# Substitutions in a minibinder against a DUF4258 protein

The target is a DUF4258 domain-containing protein from Methanosarcinales.

Target sequence: MNIKQEINLRLNNLKHTIHALKEEASDGITAEQLENALKSGFEVIEEYTDDPRGISCMVLCSIAGKPVHVVCAPHEDALIIITVYIPDASKWTDNYKKRK

Starting binder sequence: ERERERARREFREAERRVRAEMYDFLDLLAKLHARAMRRGNKAARALFEVFIAWLEAVEERLDRARDPEELRRLLSEVRQGFKVFAAIARALQ

This is the structural model for those sequences.
């Protein structure tokens, strides 16, 4: 499966989980900002294949000049947004692409 | 065997309906939050927090549900909660 391609196919149909929406609200990120950021470009930095419900991944994108990590999963015709956060510079290297 | 498979299909379909309704509700909550953030509206922020917490409880019930009838009751409750939310949100305009 080409997860990046599957994400790109679903960028007009994001569905936010309760957890993701709470995190977006806490960080001052709107759903529109997130959608636009993903459409402007993202990099898949981790893939998670051990979930029986299907493949998910973490992508890196940028919102208002800040790095943002998004855990998401393509599902049916939607992209499910599972977790959203601004990564802690002390825990990430390689421009927020690798765990320390 | 056939009966167990039908029951599993009915359960999955009922679960799908609840989740679809919850996502529609979350879309409206996201819009309320964005508006509350732009305008500094404390009442709208409080409404967001109340219904987010309520949807968390709904999700816990959804995760624990064992048969389609539980899920159909839950769907009815989610739809009613949506109507209540819409009425309060209109009053806050």
């Amino acid at each position: 499966m080409n997860i990046k391609q599957e994400i790109n196919l679903r960028l007009n149909n994001l569905k936010h989980t309760i957890h993701a929406l709470k995190e977006e609200a806490s960080d001052g990120i709107t759903a529109e900002q997130l959608e636009n950021a993903l459409k402007s470009g993202f990099e898949v930095i981790e893939e998670y294949t051990d979930d029986p419900r299907g493949i998910s991944c973490m992508v890196l994108c940028s919102i208002a000049g800040k790095p943002v990590h998004v855990v998401c999963a393509p599902h049916e015709d939607a992209l499910i947004i599972i977790t959203v956060y601004i990564p802690d510079a002390s825990k990430w290297t390689d421009n927020y692409k690798k765990r320390k | 065997e056939r009966e167990r498979e039908r029951a599993r299909r009915e359960f999955r379909e009922a679960e799908r309906r609840v989740r679809a309704e919850m996502y529609d509700f979350l879309d409206l909550l996201a819009k309320l939050h964005a508006r509350a953030m732009r305008r500094g509206n404390k009442a709208a922020r409080a409404l967001f927090e109340v219904f987010i917490a309520w949807l968390e409880a709904v999700e816990e019930r959804l995760d624990r549900a064992r048969d389609p009838e539980e899920l159909r009751r839950l769907l009815s409750e989610v739809r009613q909660g949506f109507k209540v939310f819409a009425a309060i949100a209109r009053a806050l305009q």

Every structure and binding outcome described here is a computational prediction, not a measurement.

## Round 1: L26S+A30E

In helix 1 of the starting binder, L26 rests against target I18 and L21, and A30 against target L21. The predicted effect of L26S+A30E is strongly negative.

S26 only grazes target H16 and L21, while E30 meets target A31 but lies near the negatively charged target E24. Lost hydrophobic packing and charge repulsion probably outweigh a new contact between binder Y23 and target T17. The starting design remains the baseline.

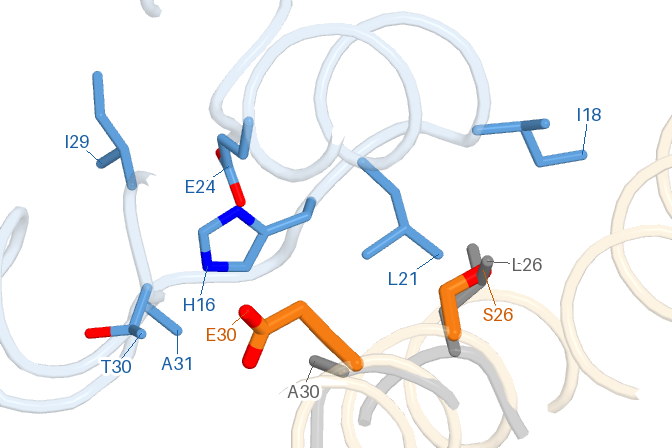
L26S+A30E, with old side chains in gray, new ones in orange, and target residues including I18, L21 and E24 in blue. Dashes in these pictures mark polar contacts in a single prediction; the description keeps to bonds found in a majority of the models.

## Round 2: L26V+E56L

Valine replaces binder L26, which touches target I18 and L21. In helix 2, leucine replaces E56, which contacts target I18 and forms a salt bridge with target K22. This variant is predicted to bind better.

V26 keeps the leucine's partners and adds target H16. L56 gives up target K22 but stays on I18, which binder I52 now reaches too. A more hydrophobic surround for target I18 may be worth more than the salt bridge, although neither substitution is tested alone. Both enter the baseline.

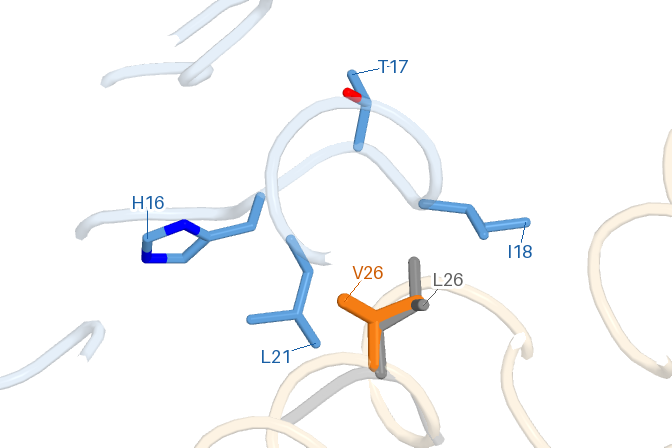
L26V beside target H16, T17, I18 and L21.

## Round 3: Y23H+R45K

Binder Y23, in helix 1, lies against target K15 and H16, while R45, in helix 2, just brushes target A25. The calculation disfavors Y23H+R45K.

Neither new residue holds a stable contact, and binder V26 loses target L21. The smaller, more polar histidine probably cannot cover the surface that tyrosine does. The baseline stands.

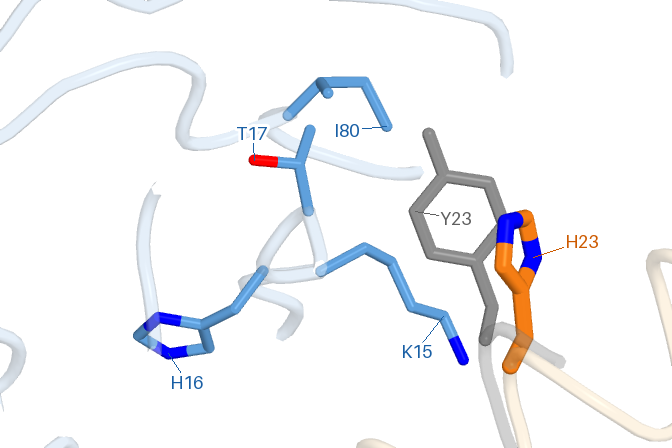
Y23H with target K15, H16, T17 and I80.

## Round 4: Y23E+L29M

Glutamate replaces the binder's Y23 ring on target K15 and H16, and methionine replaces L29, a helix 1 residue at the fringe of target L21. The pair is predicted to bind much worse and is dropped.

No reliable bound arrangement emerges, so new contacts cannot be assigned. Loss of the aromatic ring is a plausible cause, though L29M may contribute.

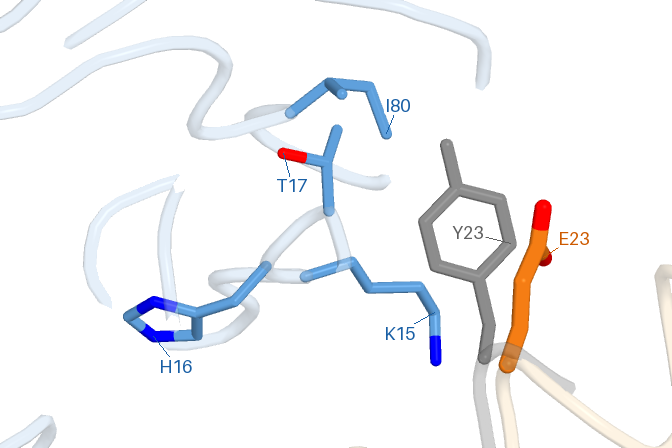
Y23E with target K15, H16 and I80.

## Round 5: H33V+E59Y

In the baseline, H33 of helix 1 contacts target A25 and T30, and E59 of helix 2 contacts target I18. H33V+E59Y is strongly disfavored by the calculation.

The binder's placement becomes uncertain. Valine removes a polar group and tyrosine adds bulk, and either could be responsible. Neither is kept.

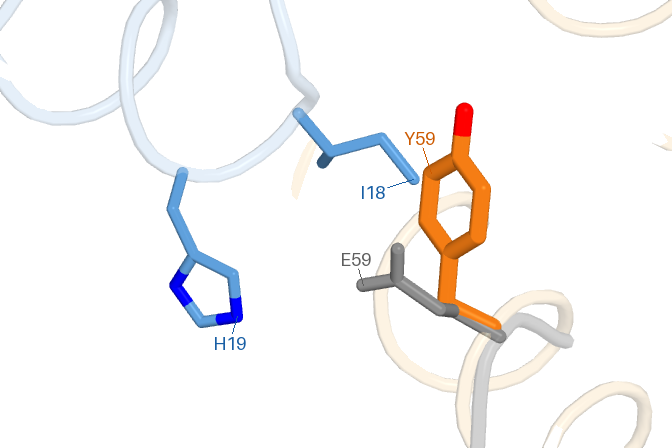
E59Y near target I18 and H19, with the variant superimposed on the baseline pose.

## Round 6: A34G+E59R

Binder A34, in helix 1, sits against target T30, and binder E59 borders target I18. With A34G+E59R, the predicted effect is strongly negative, leaving the baseline unchanged.

Both contacts fade to a light touch. Glycine removes the methyl group and tends to destabilize helices, while arginine reverses the charge, so both may loosen the fit.

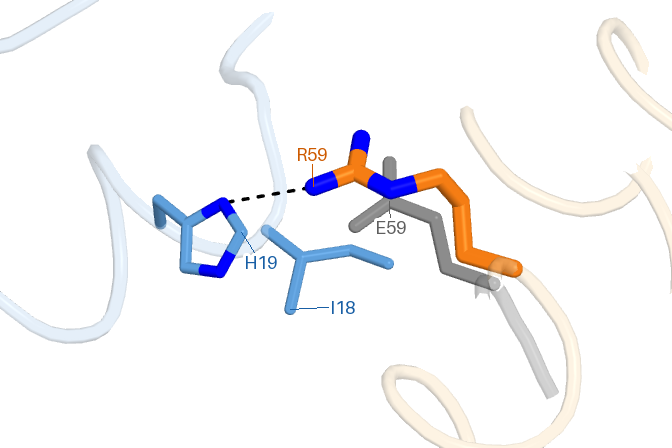
E59R beside target I18 and H19.

## Round 7: A30Y+F48I

Binder A30 and F48 approach target L21 from helices 1 and 2, with F48 also covering target A25. The A30Y+F48I variant is predicted to bind far worse and is discarded.

Y30 reaches target H16, L21, E24, T30 and A31, and hydrogen bonds to the target backbone at I29, T30 and A31. However, I48 makes no lasting contact, and binder H33 loses target T30. The tyrosine's gains apparently cannot replace the phenylalanine's packing, or its bulk may itself disturb the fit. New contacts alone do not guarantee improvement.

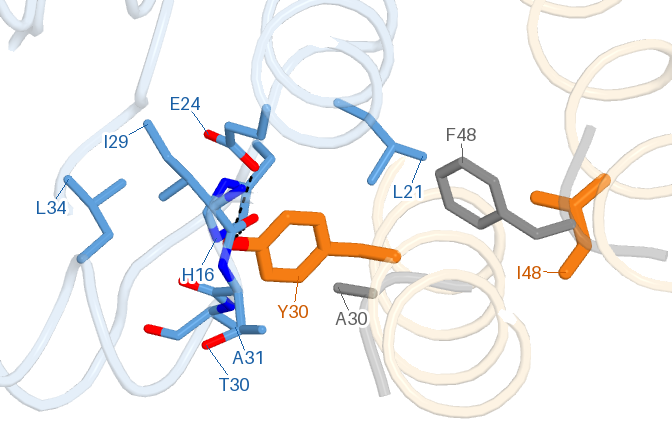
A30Y+F48I among target H16, L21, E24, I29, T30 and A31.

## Round 8: Y23F+L55F

Phenylalanine replaces both binder Y23, on target K15 and H16, and helix 2 residue L55, on target I18. The calculation strongly disfavors the combination, so the baseline holds.

Both rings retain these partners, and F23 adds target I80, but binder M37 loses target G28. These modest changes do not readily explain so large a decline.

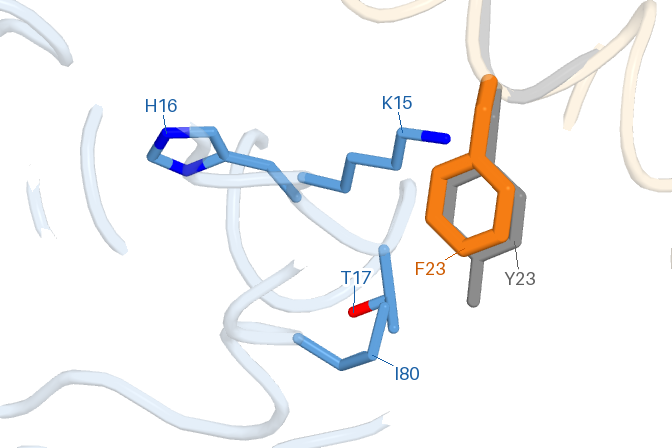
Y23F alongside target K15, H16 and I80.

## Round 9: M37F+L55P

Binder M37, in helix 1, lies across target loop residues G28 and T30, while binder L55 meets target I18. M37F+L55P has a strongly negative predicted effect and is set aside.

F37 keeps only target G28, and P55 still touches target I18. Binder V26 gains target T17, but binder I52 loses target L21. Proline lacks the backbone NH needed for helical hydrogen bonding, so distortion of helix 2 is a likely contributor.

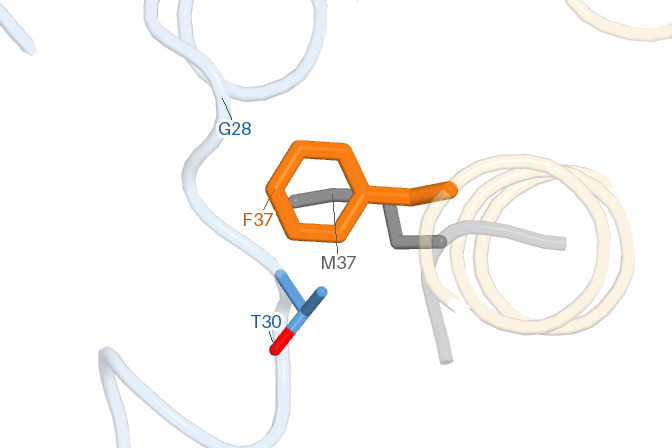
M37F next to target G28 and T30.

## Round 10: R45H+L56I

In binder helix 2, R45 skims target A25 and L56 rests on target I18. With R45H+L56I, the design is predicted to bind worse, and the baseline is retained.

H45 has no persistent partner, whereas I56 touches target I18 and K22. The contacts offer no clear explanation, though both new residues generally suit helices less well than those they replace.

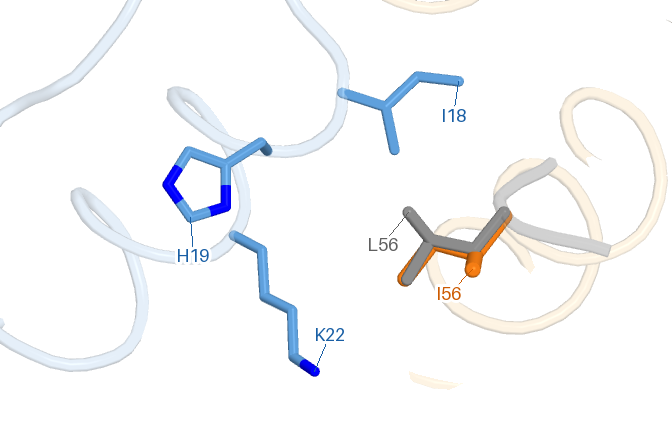
L56I with target I18, H19 and K22.

## Round 11: H33N+V78I

Binder H33 contacts target A25 and T30, whereas V78, in helix 3, has no regular contact with the target. The predicted effect of H33N+V78I is positive.

N33 stays against target A25 and trades the T30 contact for a hydrogen bond to the backbone of target I29. Its compact amide seems suited to this loop, where backbone groups can be free to pair. I78 remains off the interface, but an effect through the binder's own packing cannot be excluded. Both substitutions join the baseline.

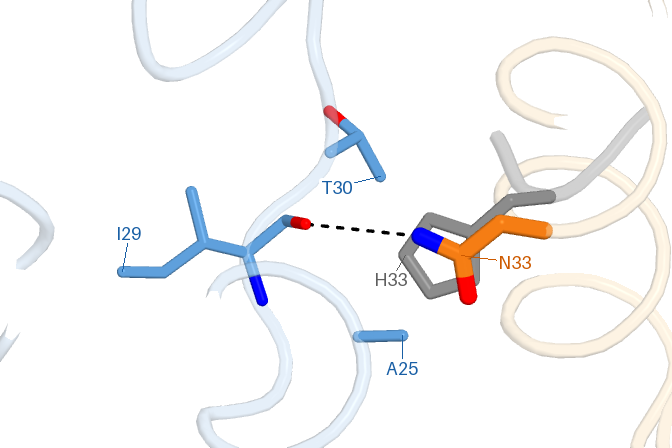
H33N beside target A25, I29 and T30.

## Round 12: Y23F+E49F

Binder Y23 leans on target K15 and H16, while E49, in helix 2, has no settled target partner. Changing both to phenylalanine is disfavored by the calculation.

F23 preserves the tyrosine's contacts and F49 reaches target A25, but binder N33 loses both target A25 and its hydrogen bond to I29. The ring at 49 may displace the asparagine, although the missing hydroxyl at 23 could also matter. Neither substitution is carried forward.

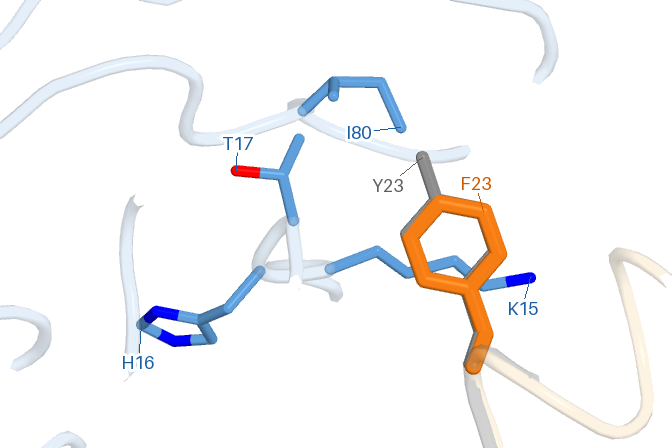
Y23F near target K15, H16, T17 and I80.

## Round 13: R16Y+L55K

Binder R16, in helix 1, forms a salt bridge with target E76, and binder L55 covers target I18. R16Y+L55K is predicted to bind much worse, so the baseline stays.

The modelled complex is too uncertain to interpret. Removing a charge pair and putting a charge beside a hydrophobic target residue are both plausible costs.

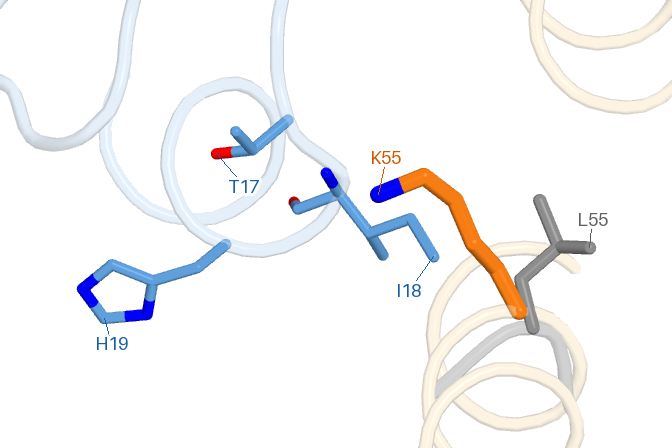
L55K near target T17, I18 and H19, with the variant overlaid on the baseline pose.

## Round 14: F48P+L55Y

Along binder helix 2, F48 contacts target L21 and A25, and L55 contacts target I18. The calculation strongly disfavors F48P+L55Y, and the pair is dropped.

It finds no dependable way to seat the binder. Proline removes an aromatic surface and probably disrupts the helix, while tyrosine may be too large for position 55.

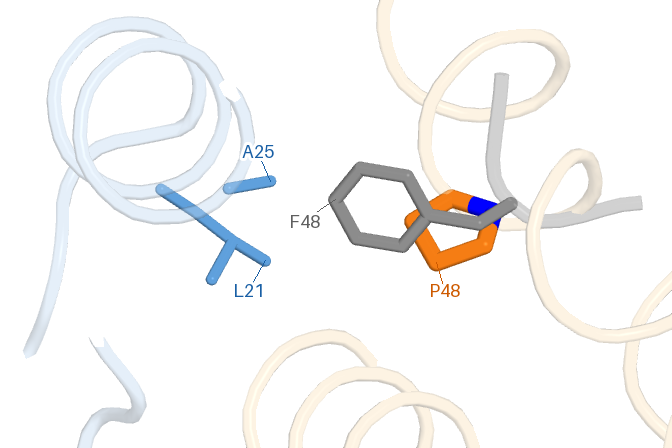
F48P by target L21 and A25, with the variant placed on the baseline pose.

## Round 15: A30L+E59L

Leucine replaces binder A30, against target L21, and binder E59, against target I18. The predicted effect is strongly negative, and the baseline is unchanged.

Without a trustworthy bound structure, the cause remains open. Leucine may crowd position 30, or position 59 may need a polar tip facing the solvent.

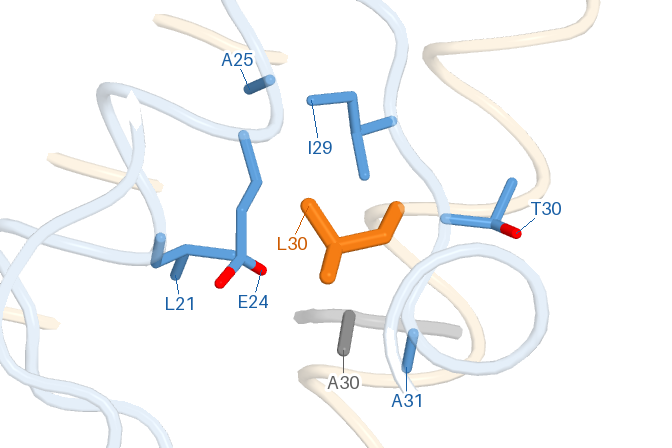
A30L with target L21, E24, A25 and A31.

## Round 16: I52L+L55F

Binder I52, in helix 2, nestles among target I18, L21 and K22, and binder L55 adjoins target I18. The I52L+L55F variant is predicted to bind far worse and is not kept.

Both positions retain their partners, and binder L29 and L56 gain target L21 and K22, respectively. Yet binder N33 loses target A25 and its hydrogen bond to I29. Reshaping helix 2's surface may shift the binder away from the target loop. Round 8 also pairs L55F with a lost loop contact, though neither round isolates it.

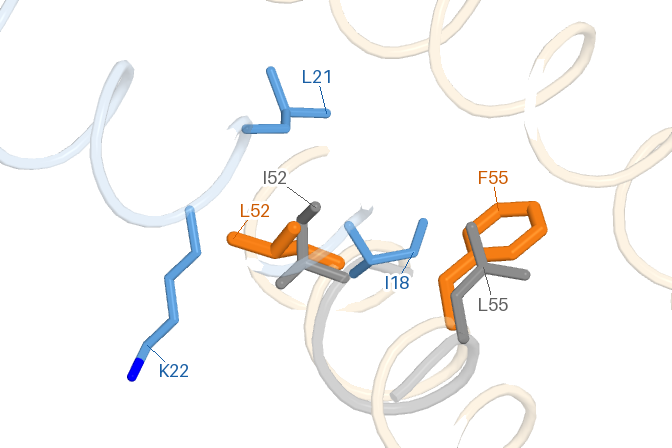
I52L+L55F against target I18, L21 and K22.

## The final design

The best design is the baseline from round 11, carrying L26V+H33N+E56L+V78I. It is predicted to bind far better than the start, and its interface is modelled with confidence.

Final binder sequence: ERERERARREFREAERRVRAEMYDFVDLLAKLNARAMRRGNKAARALFEVFIAWLLAVEERLDRARDPEELRRLLSEIRQGFKVFAAIARALQ

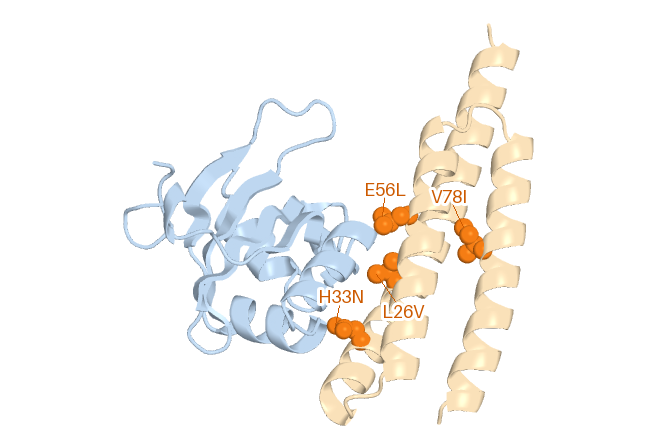
The final complex, with the target in pale blue, the binder in pale orange, and the side chains of L26V+H33N+E56L+V78I as orange spheres.

## What this target wants from a binder

The predictions favor a closely fitted hydrophobic surface around the target helix bearing I18, L21 and A25. The binder supplies it with a compact valine at 26, a small alanine at 30, an aromatic ring at 48, and aliphatic side chains at 52, 55 and 56. Binder E59 borders this patch, and a salt bridge from position 56 to target K22 appears dispensable.

At the target loop from G28 to T30, the favored arrangement is a backbone hydrogen bond from binder N33, supported by the small A34 and flexible M37. Elsewhere, it keeps binder Y23 against target K15 and H16, and the positive binder R16 opposite target E76.

Because substitutions come in pairs, advice on single positions is an inference. Still, every variant that replaces binder Y23, A30, F48, L55 or E59 is disfavored. The predictions argue against proline or glycine in the contacting helices, against new charges at binder positions 30 and 55, and against extra bulk that gains local contacts at the expense of the target loop.